Target, DUF2917 domain-containing protein from Holdemania: MRSAQDQIQLQQLRRLLLGSEQIEVSHDQLAFYAEGQNRRLVQSGNWLLVQPGTWIFFDQVISVQFEQRQDQIWMRLVSETGEWEAIIGDAQ

Starting minibinder: GFRFDLKLDTIKVLGEPYLSVNIEIKKESEGSDKELDKKAKDLENKFKKDLEKFDLSEKKKKKIRKRFKKALKKAVEFMKAGDPTVRANFHANQ

Here is the predicted structure of the unmutated complex.
Amino acid sequence: MRSAQDQIQLQQLRRLLLGSEQIEVSHDQLAFYAEGQNRRLVQSGNWLLVQPGTWIFFDQVISVQFEQRQDQIWMRLVSETGEWEAIIGDAQ
Amino acid sequence: GFRFDLKLDTIKVLGEPYLSVNIEIKKESEGSDKELDKKAKDLENKFKKDLEKFDLSEKKKKKIRKRFKKALKKAVEFMKAGDPTVRANFHANQ
Repeated sequence: MRSAQDQIQLQQLRRLLLGSEQIEVSHDQLAFYAEGQNRRLVQSGNWLLVQPGTWIFFDQVISVQFEQRQDQIWMRLVSETGEWEAIIGDAQ
Repeated sequence: GFRFDLKLDTIKVLGEPYLSVNIEIKKESEGSDKELDKKAKDLENKFKKDLEKFDLSEKKKKKIRKRFKKALKKAVEFMKAGDPTVRANFHANQ
């Protein structure tokens, strides 16, 4: 179940990825080009964040998984407050 | 040195109020880890004071302060590692 907090953060992440290019999906990270540099969406400890130009999107993270299903990029997030999955972007 | 910015707002989702917390740390010139630690402590104290302005239970305030402290510590850790800019944001139900 996804909280309103998680929905707000998810929409911010979707906006970042909408403006990105060259998205490469791995089980545990996304690599992409955005705002003039190569970036990664990755778990660091209990946070899901983008680096470089660090932006912490989610706290209280236990695990994250990414998967490309057809033309869609899916994220599964397990946190202290719950577990959910959602489409976060389109594959090229 | 370093610039620390903190922005607290109330936003409404389906009529329910949420606290929005935004932290940004930016390197503007050469500075020290000691400066980062001092400014982080100052920001934590400011957050504690500013949080009292919101209609929140003591239990919720305690949890929100813990989330803030952890996020700020991680952001400072990245700044010490050389990142010129770090942002963090989170939301909490009021």

All structures and binding effects here are computed predictions, not laboratory measurements.

## Variant 1

The binder receives valine in place of Lys70, methionine in place of Lys74, tyrosine in place of Val86 and leucine in place of Asn89. The original residues contact target Trp47, Thr54 and Ile56 and hydrogen-bond to Ser44 and Gln9. One would expect this variant to bind far more weakly than the starting sequence, which remains the working design. No reliable bound arrangement emerges, so the loss cannot be traced to particular contacts.

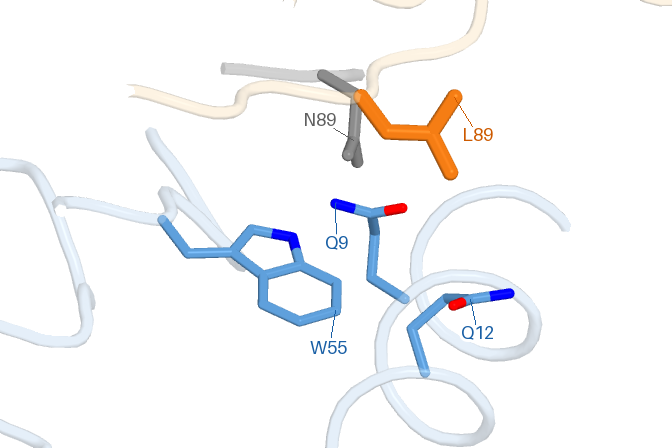
Leucine (orange) in place of binder Asn89 (gray), with target Gln9, Gln12 and Trp55 (blue). These views use one predicted model apiece and draw its polar contacts as dashes; only those that persist from model to model count as bonds in the text.

## Variant 2

Phenylalanine goes in place of binder Val13, which touches target Ile8, and tyrosine in place of His91, which touches target Gln5 and Ile8 and hydrogen-bonds to Gln9. With both introduced, predicted affinity rises sharply, and the pair is kept. Phe13 spans target Ala4, Gln7 and Ile8, while Tyr91 lies against target Ile8 and Gln9 and hydrogen-bonds to Gln12. Broader coverage of the target helix probably accounts for the joint gain.

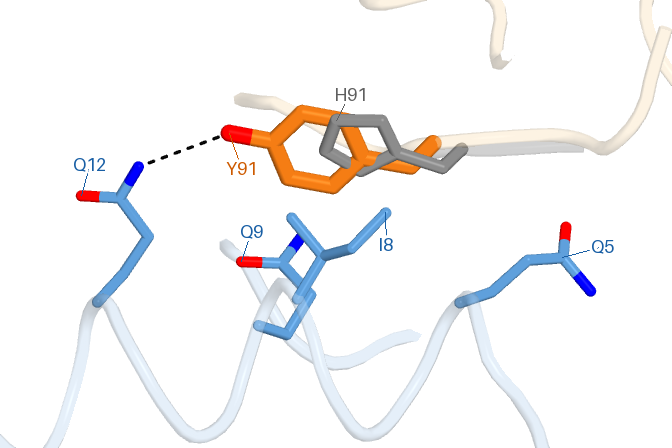
Tyrosine in place of binder His91, with target Gln5, Ile8, Gln9 and Gln12.

## Variant 3

The binder takes phenylalanine in place of Tyr18, alanine in place of Lys63 and arginine in place of Lys70. Tyr18 contacts target Ala4, Gln5 and Ile8, Lys63 has no stable partner, and Lys70 grazes target Trp47. The prediction is that binding improves, and all three are carried forward. Phe18 keeps the same neighbors, and Ala63 makes no lasting contact. Arg70 rests on target Trp47 and forms a salt bridge with Asp59. Its flat, charged tip plausibly suits this aromatic and acidic pair, though its contribution is not isolated.

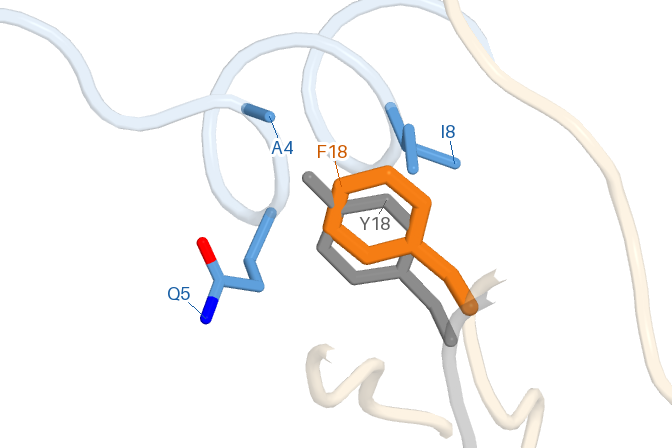
Phenylalanine in place of binder Tyr18, with target Ala4, Gln5 and Ile8.

## Variant 4

This variant has valine in place of Ile11, leucine in place of both Phe13 and Phe18, and glutamine in place of Arg87. The first three original residues contact target Ile8, and Arg87 forms a salt bridge with target Glu35. One would expect weaker binding than with the working design, which is retained. Gln87 keeps its backbone pairing with target Thr54 and Ile56 but loses the salt bridge, and binder Arg70 loses its own. Both lost charge pairing and thinner helix packing may contribute.

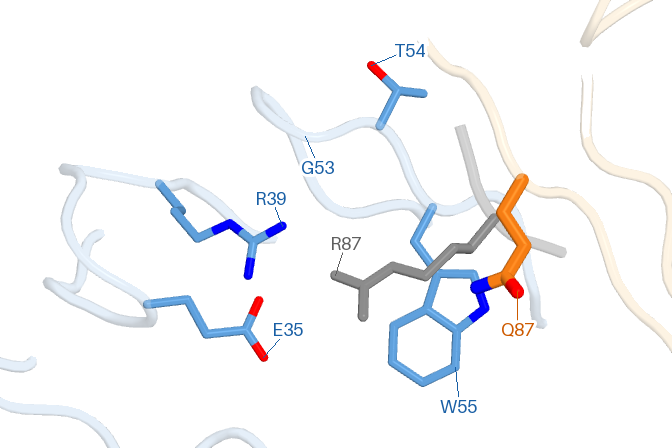
Glutamine in place of binder Arg87, with target Glu35, Arg39, Thr54 and Trp55.

## Variant 5

The binder receives aspartate in place of Phe18, valine in place of Ala75 and proline in place of Asp83. Phe18 lies against the target helix, Ala75 brushes target Ile56, and Asp83, in a loop, hydrogen-bonds to target Thr54. With these introduced, predicted affinity falls steeply, and none is kept. The complex cannot be modelled with confidence. Charge beside a nonpolar patch and proline's inability to replace the aspartate's hydrogen bonds are possible causes.

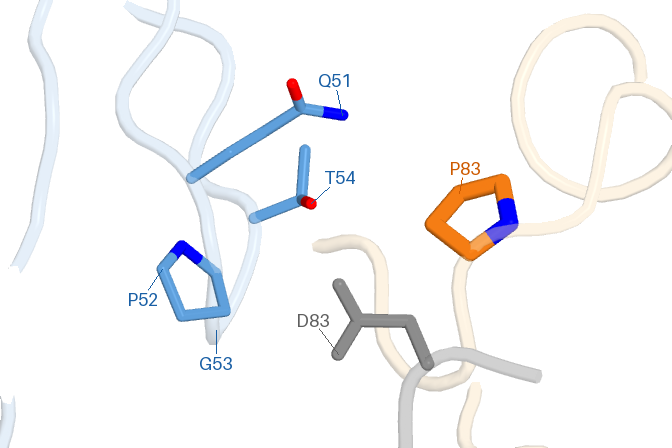
Proline in place of binder Asp83, with target Gln51, Pro52, Gly53 and Thr54.

## Variant 6

Arginine goes in place of binder Lys74, which contacts target Trp47 and Ile56, and lysine in place of Ala88, which also meets target Ile56. The computed result is that binding deteriorates, so the working design stands. Arg74 leaves target Ile56 while Lys88 touches it, and binder Arg70 loses target Trp47 and Asp59. A long, charged residue at position 88 may crowd this largely nonpolar patch.

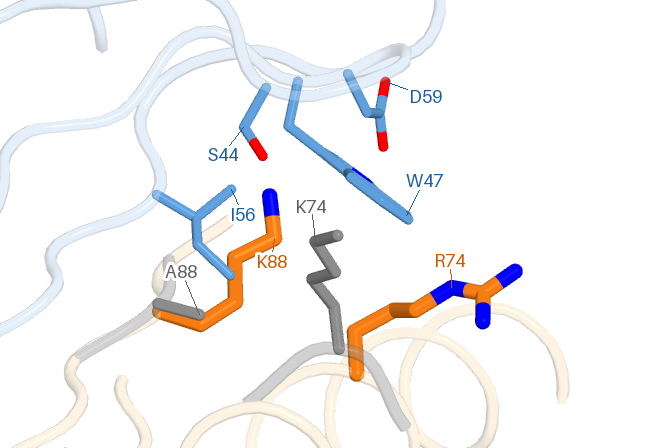
Arginine in place of binder Lys74 and lysine in place of Ala88, with target Trp47, Ile56 and Asp59.

## Variant 7

The binder takes valine in place of Ile11, tryptophan in place of Tyr91 and arginine in place of Asn93. On the target helix, these positions respectively touch Ile8, cover Gln5, Ile8 and Gln9, and hydrogen-bond to Gln5. This variant is expected to bind far more weakly than the working design and is set aside. Trp91 contacts target Ile8, Gln9 and Gln12, but Val11 disengages and Arg93 loses the hydrogen bond. A looser fit along the helix may be responsible.

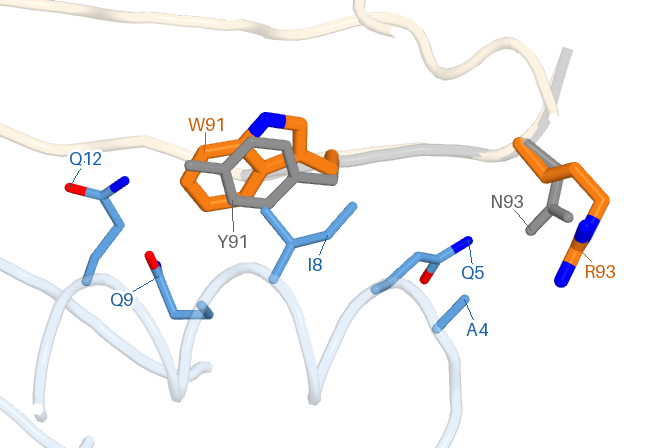
Tryptophan in place of binder Tyr91 and arginine in place of Asn93, with target Gln5, Ile8, Gln9 and Gln12.

## Variant 8

Arginine in place of binder Lys74 now accompanies methionine in place of Phe78. Lys74 touches target Trp47 and Ile56, and Phe78 covers target Leu49, Gln51 and Thr54. With both introduced, predicted affinity holds about steady, and the working design is unchanged. Arg74 keeps lysine's contacts and hydrogen-bonds to target Ser44, whereas Met78 retains only target Gln51. These effects may cancel. The result hints that Lys88 is the greater liability in variant 6.

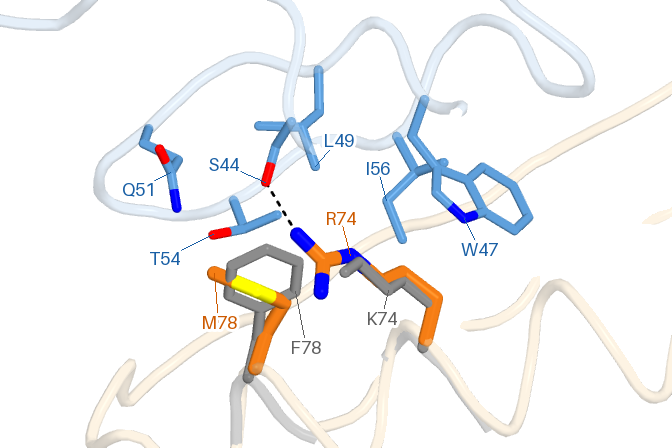
Arginine in place of binder Lys74 and methionine in place of Phe78, with target Ser44, Trp47, Leu49 and Gln51.

## Variant 9

Glutamine goes in place of binder Tyr91, which covers target Gln5, Ile8 and Gln9, and asparagine in place of Ala92, which skims target Gln5. In the prediction, binding deteriorates, and neither is kept. Gln91 touches target Ile8 and hydrogen-bonds to Gln9, while Asn92 stays peripheral. That bond probably fails to make up for the ring's broad packing surface.

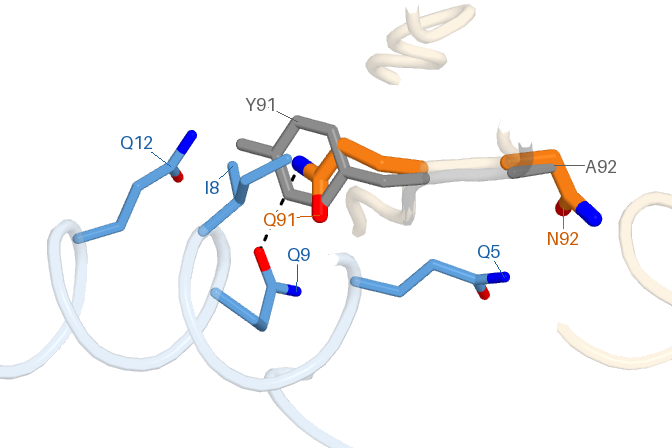
Glutamine in place of binder Tyr91 and asparagine in place of Ala92, with target Gln5, Ile8 and Gln9.

## Variant 10

The binder receives tryptophan in place of Phe13, which spans target Ala4, Gln7 and Ile8, and histidine in place of Arg70, which engages target Trp47 and Asp59. One would expect this variant to bind more weakly, so the working design stays. Trp13 trades target Ala4 for Gln11, and His70 keeps target Trp47 without the salt bridge. Histidine, shorter and mostly neutral, is probably a poor partner for the acid, although the shifted ring at position 13 may also matter.

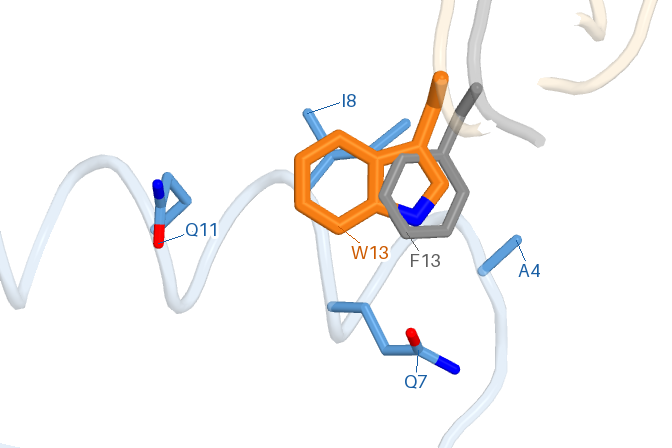
Tryptophan in place of binder Phe13, with target Ala4, Gln7, Ile8 and Gln11.

## Variant 11

The binder's second helix takes tyrosine in place of Arg67, which forms a salt bridge with target Asp59, and isoleucine in place of Ala71, which touches target Trp47. With the pair introduced, predicted affinity rises, and both join the working design. Tyr67 lies against target Asp59 and hydrogen-bonds to it, while Ile71 reaches target Trp47 and Ile56. The larger aliphatic side chain plausibly fills nonpolar space, while Arg70 still offers the acid a positive partner.

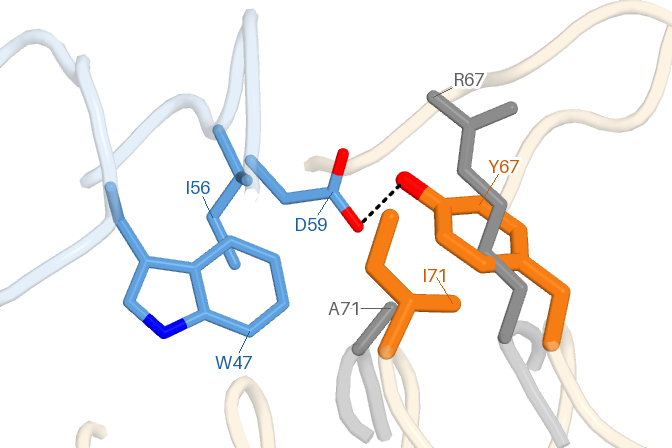
Isoleucine in place of binder Ala71 and tyrosine in place of Arg67, with target Trp47, Ile56 and Asp59.

## Variant 12

This variant has valine in place of Ala75, isoleucine in place of Phe78, leucine in place of Asp83 and glycine in place of Arg87. On the target, the originals respectively graze Ile56, cover Leu49 and Thr54, hydrogen-bond to Thr54, and engage Glu35 and Trp55. The computed outcome is that binding deteriorates greatly, and all four are dropped. Gly87 preserves only the backbone pairing, and Leu83 loses the loop's hydrogen bonds. These losses, with glycine's flexibility in a strand, are likely contributors.

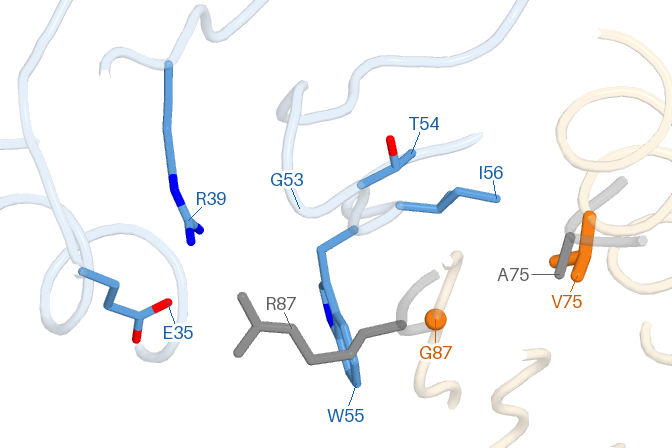
Glycine in place of binder Arg87 and valine in place of Ala75, with target Glu35, Trp55 and Ile56.

## Variant 13

The binder takes histidine in place of Phe18, leucine in place of Ile71, and tyrosine in place of both Asp83 and Arg87. The original target partners include Ile8, Trp47, Thr54 and Glu35, respectively. One would expect far weaker binding than with the working design, which is retained. Leu71 preserves its packing, but Tyr83 moves to target Gln51, and Tyr87 keeps target Trp55 while losing Glu35. Aromatic bulk apparently cannot replace the polar pairings, though no single substitution can be blamed.

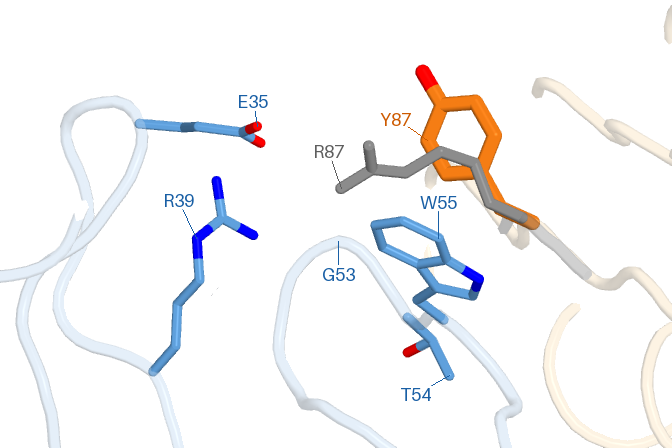
Tyrosine in place of binder Arg87, with target Glu35, Arg39 and Trp55.

## Variant 14

Methionine goes in place of both binder Ile11 and Phe90, valine in place of Phe78 and glutamine in place of Ala92. Ile11 touches target Ile8, Phe78 covers target Leu49 and Thr54, and the other two make little or no contact. With these introduced, predicted affinity rises, and all four are kept. Val78 retains only target Thr54, and the other new residues at most graze the target. Binder Lys74 gains a hydrogen bond to target Ser44, but other packing is lost, so the contacts do not clearly explain the gain.

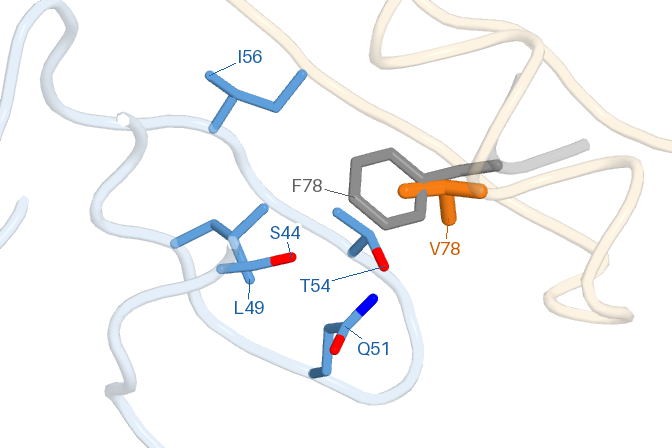
Valine in place of binder Phe78, with target Ser44, Leu49 and Thr54.

## Variant 15

The binder receives methionine in place of Ala75, which brushes target Ile56, and proline in place of Arg87, which pairs with the target backbone at Thr54 and Ile56 and bridges to Glu35. The prediction is that binding deteriorates severely, and neither is adopted. Met75 stays marginal, while Pro87 touches target Thr54 and Trp55 without the backbone bonds or salt bridge. Lacking an amide hydrogen, proline probably disrupts the strand pairing.

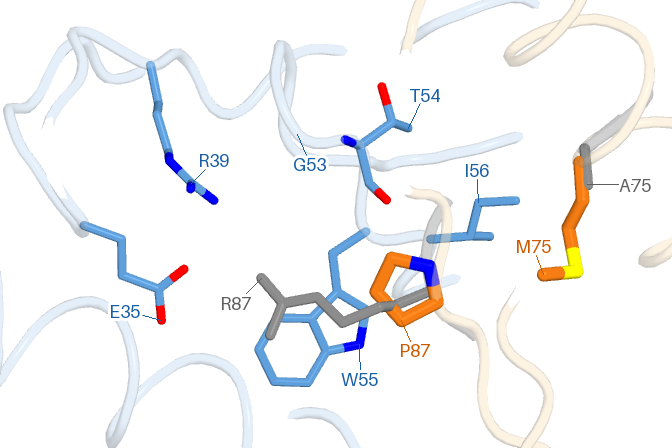
Proline in place of binder Arg87 and methionine in place of Ala75, with target Glu35, Thr54, Trp55 and Ile56.

## Variant 16

Tyrosine goes in place of binder Arg70, which engages target Trp47 and Asp59, and valine in place of Asp83, which hydrogen-bonds to target Gly53 and Thr54. This variant is expected to bind far more weakly than the working design and is set aside. Tyr70 meets target Asp59 without charge pairing, and Val83 only skims target Thr54. Removing both polar anchors probably explains the decline.

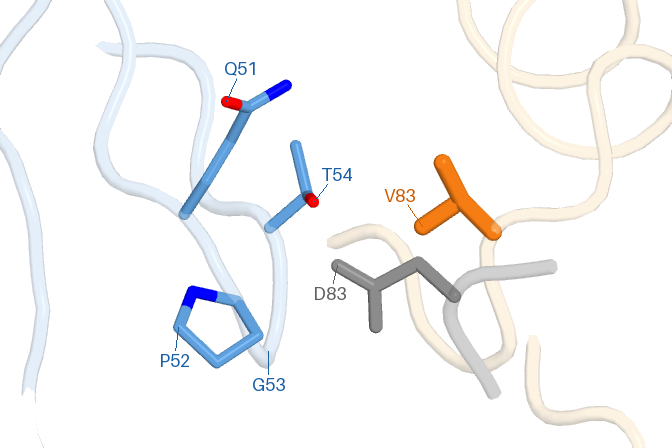
Valine in place of binder Asp83, with target Pro52, Gly53 and Thr54.

## What the predictions favor

The best design is variant 14, which also carries the substitutions of variants 2, 3 and 11 and is predicted to bind far more tightly than the start.

Its sequence: GFRFDLKLDTMKFLGEPFLSVNIEIKKESEGSDKELDKKAKDLENKFKKDLEKFDLSEKKKKAIRKYFKRILKKAVEVMKAGDPTVRANMYQNQ

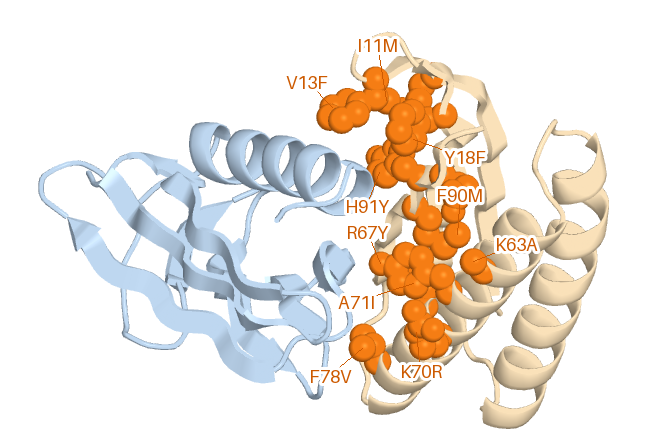
The final complex, with the target pale blue, the binder pale orange and side chains that differ from the start as orange spheres.

The predictions favor a binder strand whose backbone, at positions 85 and 87, pairs with target Thr54 and Ile56. Alongside it, binder Asp83 hydrogen-bonds to target Gly53 and Thr54, and Arg87 engages target Glu35 and Trp55. Against the target helix around Ala4 and Ile8, they favor the binder's aromatic Phe13, Phe18 and Tyr91. Around target Trp47 and Asp59, they favor binder Tyr67, a positive Arg70 and a nonpolar Ile71, with a long basic side chain at 74.

Because substitutions come in groups, the cautions are inferences. The predictions argue against proline, glycine or loss of charge at binder position 87, nonpolar or aromatic residues at 83, lysine at 88, uncharged residues at 70, and exchanging the rings at 13 and 91 for either tryptophan or smaller side chains.